# Fitting a minibinder to a bacterial dioxygenase

A tyrosine on one of the target's helices anchors this site, with isoleucines, a methionine and two glutamates on the loops around it. The target is a bacterial protein of the phytanoyl-CoA dioxygenase family, and the binder is a 92-residue miniprotein.

Target sequence: MTTLTSTQNFALTAAEVERFHKEGYLGPFAAVSPEEMAGIREHIDTQVIPRQGPNPRTPLQSRHMDSRVVYDLATAPAIIDRMASLYGPNLVLWATNFFCKEPGGKEIPWHQDQNYWPLEPIINISAWIAIDDVRIDNSCVQVLPGSHKKVVQHVASRDGMAFGEEADPRGFSTDGLVNMELKPGEFFLFNEKLLHHSEPNRSNRRRMGMSVRVTIPIVRINHDVPPLHPGHHAMLVRGEDYMGFIRLGEPPVAG

Starting binder: ELEEFMKLVEEVQESDDDDDDDDDDEEIDEEDLKEMAEEDDQFKENLRVYKKELKFFIKSKDLKKARKILRSLQKQQKQHKKQKKKEKKKKK

All structures and binding changes here come from a computer model's assessment of each variant's interface, and none is measured.

The binder docks mainly through helices 3 and 4, with Phe56, Phe57 and Lys65 meeting that tyrosine, the target's Tyr87. Every mutation is in the binder, and each variant is built on the running best and compared with it.

## 1. Is p.Ser72Arg an upgrade?

Prediction: No, more of a sidegrade.

On helix 4, Ser72 hydrogen-bonds to the target's Glu120 and rests against its Pro121. Arginine makes a salt bridge with Glu120 and reaches target residues Ile218, Arg220 and Phe245. Repulsion from Arg220 may cancel those gains. The starting design remains the running best.

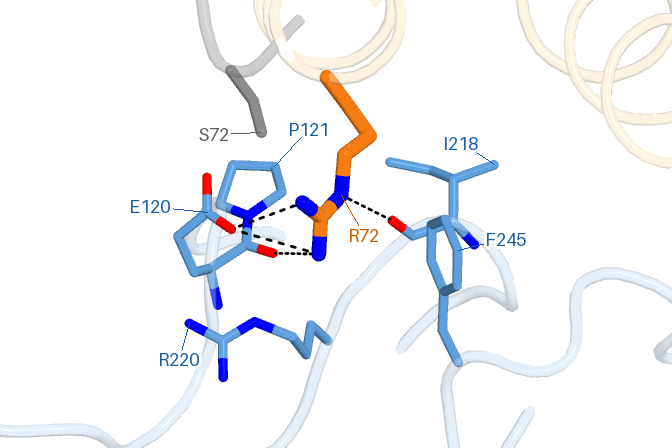
The site of p.Ser72Arg with target Glu120, Ile218 and Arg220; in close-ups the old side chain is gray, the new one orange and the target's residues blue. In every panel, a dashed line is a polar contact in that particular model; the text counts only contacts that most of the models share.

## 2. Does p.Asp22Glu + p.Asp62Ile tighten or loosen the modelled complex?

Prediction: It loosens the complex greatly.

Both aspartates lie in loops, Asp22 against the target's Lys150 and Val151, and Asp62 against its His21. The variant cannot be placed reliably on the target, so there are no new contacts to explain the drop or to show which mutation causes it. Neither is kept.

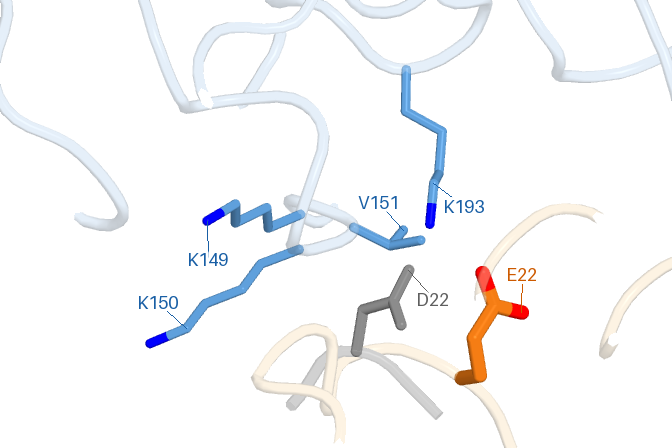
The p.Asp22Glu site near target Lys150 and Val151, with the variant laid onto the earlier design's pose.

## 3. Is p.Phe57Met likely to make the binder stickier?

Prediction: No, likely about unchanged.

Phe57, on helix 3, touches the target's Tyr87 and Ile216. Methionine keeps only Tyr87, while the binder's Glu53 picks up Ile216. A flexible hydrophobic side chain seems an adequate substitute for the ring, but phenylalanine stays.

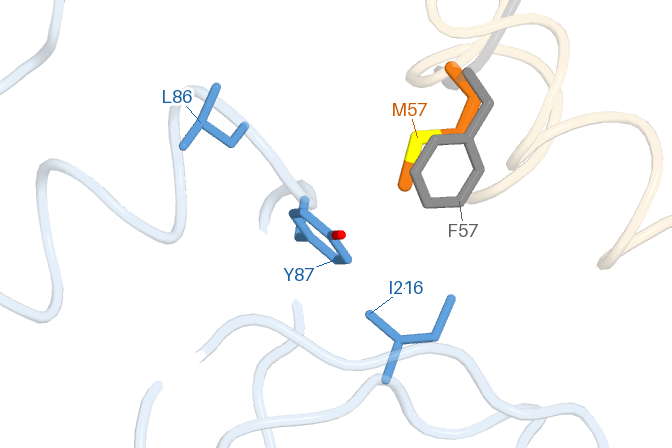
The p.Phe57Met site with target Leu86, Tyr87 and Ile216.

## 4. Should we expect p.Val49Gly + p.Lys68Met to improve the binder?

Prediction: Yes, improvement expected.

On helix 4, Lys68 forms a salt bridge with the target's Glu192 and a hydrogen bond to its Ile122 backbone. Methionine trades both for packing along target Pro121, Ile122 and Ile123, a nonpolar stretch that plausibly suits it better.

On helix 3, glycine gives up Val49's packing against the target's Tyr242 and Met243. Meanwhile, binder residues Asn46, Lys52 and Glu53 gain contact with target Phe245, Tyr242 and Ile216, respectively, perhaps because the helix can settle differently. The credit belongs to the pair, which becomes the running best.

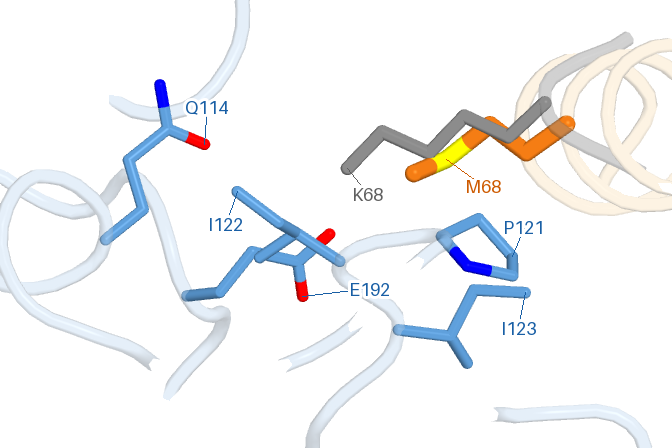
The p.Lys68Met site with target Pro121, Ile122, Ile123 and Glu192.

## 5. Is p.Phe56Met + p.Ile69Ala an improvement over the running best?

Prediction: No, it's a large step backward.

Phe56 on helix 3 lies across the target's Leu86, Tyr87 and Gly88, whereas methionine touches only Ser85 and Gly88. On helix 4, Ile69 meets the target's Ile218, which alanine scarcely reaches. Thinning the hydrophobic packing on both helices probably explains the loss, though each mutation's share is unknown. Both are discarded.

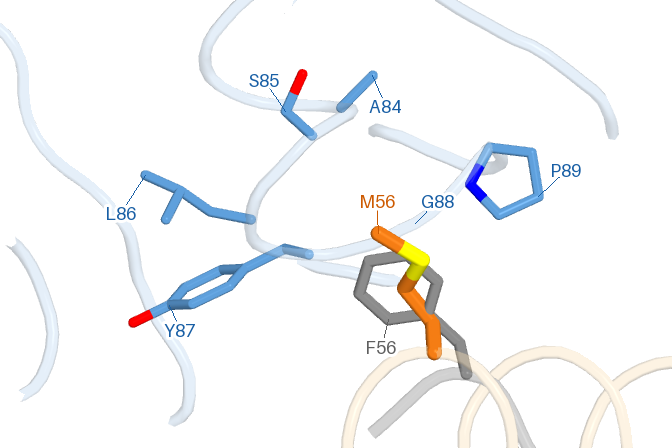
The p.Phe56Met site with target Ser85, Leu86, Tyr87 and Gly88.

## 6. Is p.Lys52Arg + p.Glu53Leu an upgrade?

Prediction: No, a major downgrade.

At these neighboring helix 3 positions, arginine keeps lysine's contact with the target's Tyr242 and adds a hydrogen bond to it. Leucine keeps glutamate's contact with target Ile218 but loses Ile216. The binder's Ser60 also loses its backbone hydrogen bond to target His21. These modest changes do not readily account for so large a drop, and the pair is set aside.

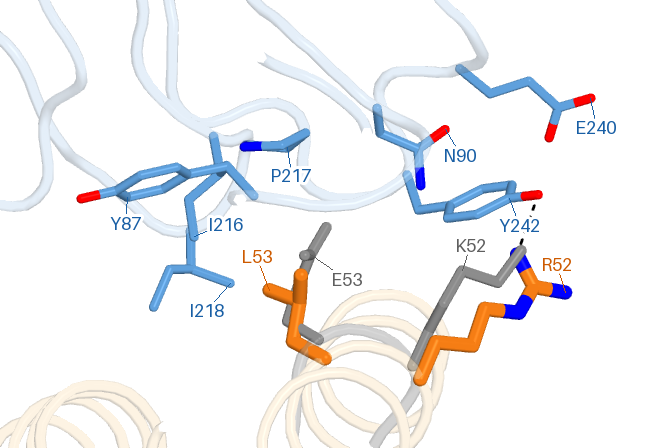
The p.Lys52Arg and p.Glu53Leu sites with target Ile216, Ile218 and Tyr242.

## 7. Does p.Tyr50Ser + p.Met68Ser tighten or loosen the modelled complex?

Prediction: It loosens the complex.

Tyr50 on helix 3 covers the target's Ile218, Met243 and Phe245, and Met68 lines the stretch from its Pro121 to Ile123. Each serine only grazes the surface, and is probably too short and polar for these greasy patches. Either could be responsible, and neither carries forward.

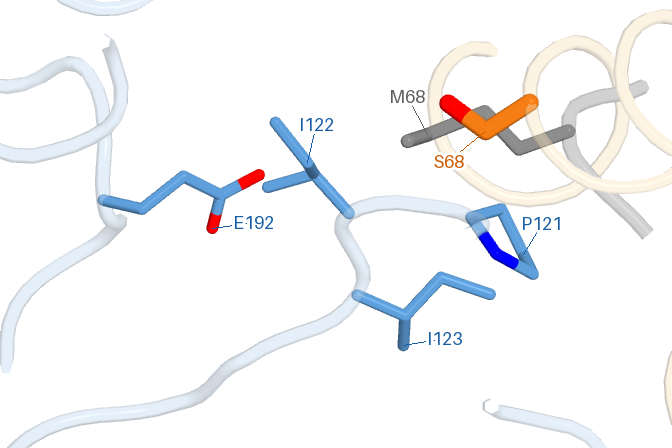
The p.Met68Ser site with target Pro121, Ile122 and Ile123.

## 8. Is p.Tyr50Val likely to make the binder stickier?

Prediction: No, likely less sticky.

Valine retains the target's Met243 but loses its Ile218 and Phe245. The contacts that binder residues Asn46, Lys52 and Glu53 gained in variant 4 disappear too. Since valine is hydrophobic, this single mutation suggests that position 50 also needs reach. Tyrosine stays.

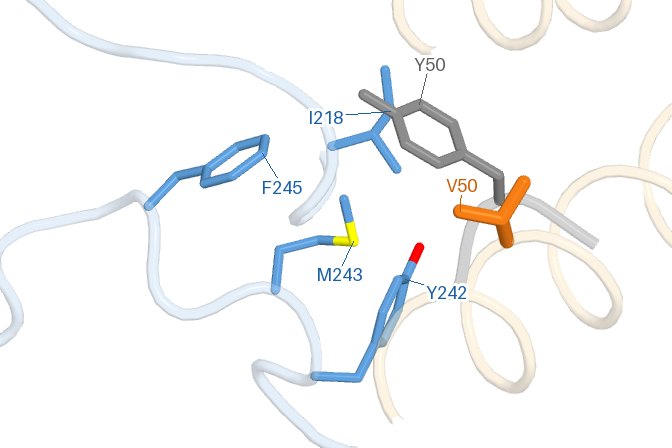
The p.Tyr50Val site with target Ile218, Met243 and Phe245.

## 9. Should we expect p.Gln42Leu + p.Phe56Tyr to improve the binder?

Prediction: No, expect a decline.

Gln42 on helix 3 hydrogen-bonds to the backbone of the target's Met243, while leucine finds no lasting contact. Tyr56 preserves phenylalanine's packing and adds hydrogen bonds to the backbone of target Ala84 and Ser85. The lost glutamine bond may matter, or the new hydroxyl may not repay the cost of shedding water. The running best is unchanged.

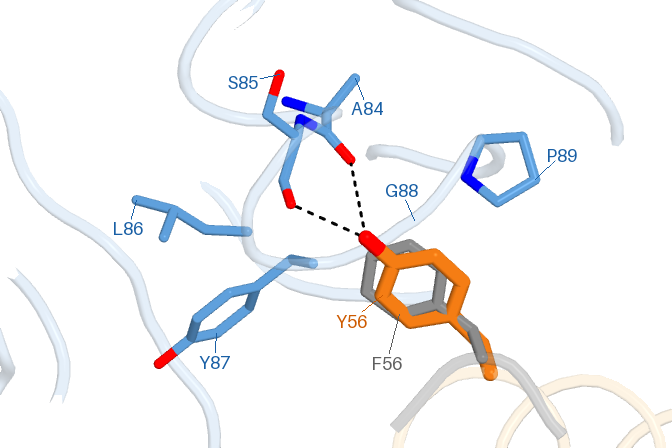
The p.Phe56Tyr site with target Ala84, Ser85, Leu86, Tyr87 and Gly88.

## 10. Is p.Lys64Asp an improvement over the running best?

Prediction: No, it's on par.

Reversing this helix 4 charge looks attractive near two target lysines. But Lys64 only brushes the target's Lys149, and aspartate only brushes its Lys193. The position is probably too peripheral for charge to count, and lysine remains.

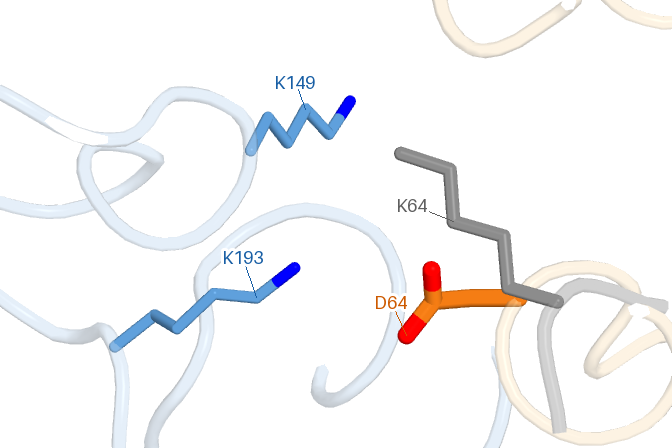
The p.Lys64Asp site with target Lys149 and Lys193.

## 11. Is p.Asp62Gln + p.Met68Ile an upgrade?

Prediction: No, a sidegrade.

Gln62 keeps aspartate's contact with the target's His21 and adds a hydrogen bond to its Leu86 backbone, although binder Ser60 loses its bond to His21. Ile68 holds target Pro121 and Ile123 but misses Ile122. Both substitutions may be tolerated, or their effects may offset each other. Neither is adopted.

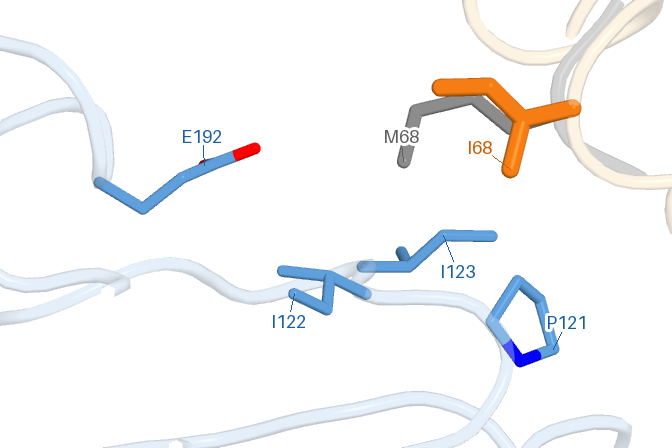
The p.Met68Ile site with target Pro121, Ile122 and Ile123.

## 12. Does p.Lys65Gly + p.Lys75Gln tighten or loosen the modelled complex?

Prediction: It loosens the complex.

Lys65 packs against the target's Tyr87 and Ile123, hydrogen-bonds to Tyr87 and forms a salt bridge with Glu192. Farther along helix 4, Lys75 pairs with target Glu120. Glycine and glutamine preserve none of this.

The binder shifts, gaining a salt bridge from its Glu45 to target Arg220 but losing helix 3 contacts with target Met243 and Leu86. One or both lysines probably help hold the pose, and both stay.

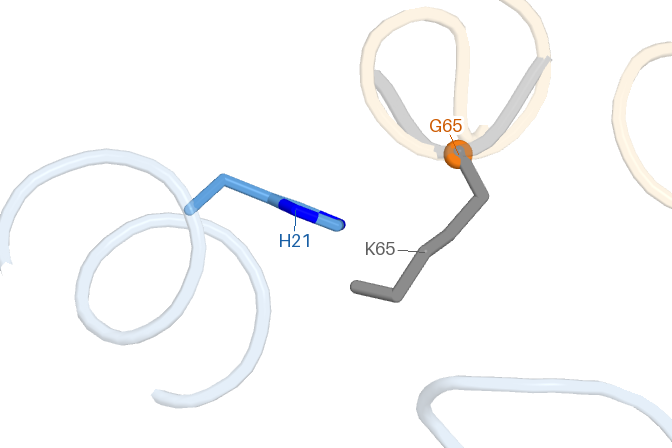
The p.Lys65Gly site with target His21, with the old binder laid onto the new pose.

## 13. Is p.Ser72Glu likely to make the binder stickier?

Prediction: No, likely about the same.

Glutamate keeps serine's contact with the target's Pro121 and puts a negative charge near its Glu120, at no apparent cost. Arginine was also neutral here, which suggests that position 72 is indifferent to charge. Serine is retained.

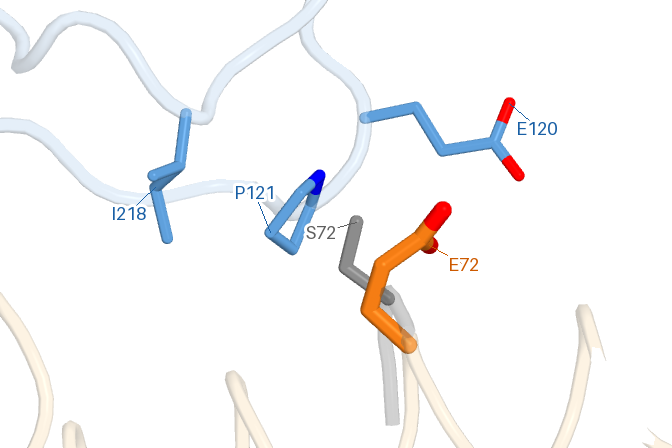
The p.Ser72Glu site with target Glu120 and Pro121.

## 14. Should we expect p.Asp62Glu to improve the binder?

Prediction: No, expect no meaningful change.

The longer side chain still touches the target's His21 and now hydrogen-bonds to it. However, binder Ser60 loses its backbone bond to the same histidine, so one bond may simply replace another. Aspartate stays.

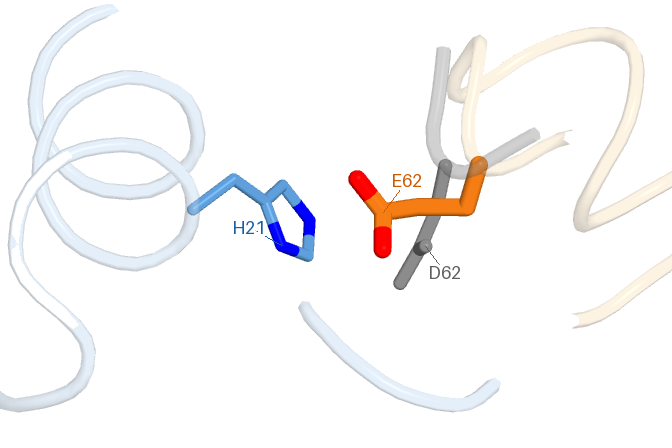
The p.Asp62Glu site with target His21.

## 15. Is p.Glu53Gln an improvement over the running best?

Prediction: Yes, an improvement.

Glutamine keeps glutamate's packing on the target's Ile216 and Ile218 and adds a hydrogen bond to its Tyr87 backbone. The amide can donate such a bond, as a charged carboxylate cannot, and it avoids placing a charge against nonpolar residues. Leucine in variant 6 is also uncharged but lacks both this bond and the Ile216 contact, so shape and hydrogen bonding probably matter too. This variant becomes the running best.

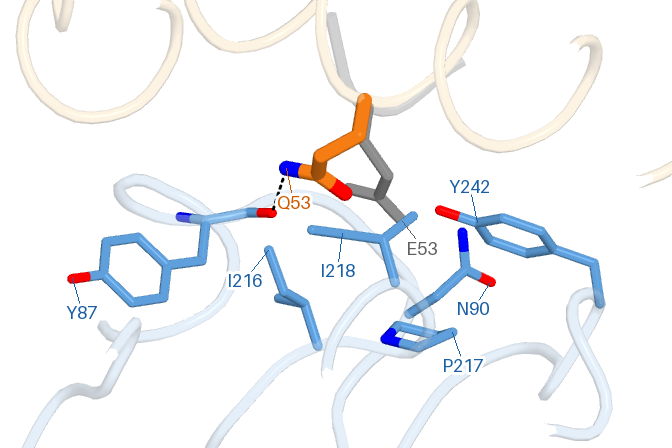
The p.Glu53Gln site with target Tyr87, Ile216 and Ile218.

## What this target wants from a binder

The best design overall is p.Val49Gly + p.Glu53Gln + p.Lys68Met. It has a confidently modelled interface and is predicted to bind better than the starting design.

Final binder: ELEEFMKLVEEVQESDDDDDDDDDDEEIDEEDLKEMAEEDDQFKENLRGYKKQLKFFIKSKDLKKARMILRSLQKQQKQHKKQKKKEKKKKK

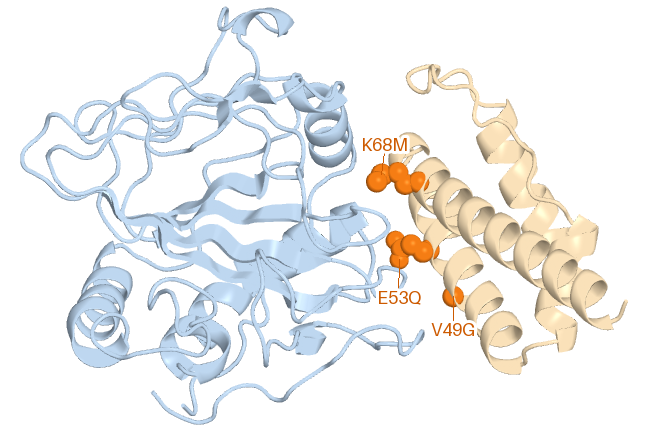
The final complex, with the target pale blue, the binder pale orange and side chains that differ from the start as orange spheres.

On helix 3, the predictions favor a large ring at position 50 to span the target's Ile218, Met243 and Phe245, and glutamine at 53 to reach its Tyr87 backbone. Phe56 appears well suited to target Leu86, Tyr87 and Gly88, while position 57 accepts phenylalanine or methionine.

On helix 4, they favor substantial hydrophobic side chains at 68 and 69, facing the target's Pro121 to Ile123 and its Ile218, with lysines at 65 and 75 to pair with its Glu192 and Glu120. The evidence for these, for Phe56 and for Gly49 comes from paired mutations and is less certain.

The predictions argue against shrinking the hydrophobic contacts, removing both lysines, or repeating the pairs p.Asp22Glu + p.Asp62Ile and p.Lys52Arg + p.Glu53Leu. They offer little reward for changing the charge at 64 or 72, or for adding hydrogen bonds at 62.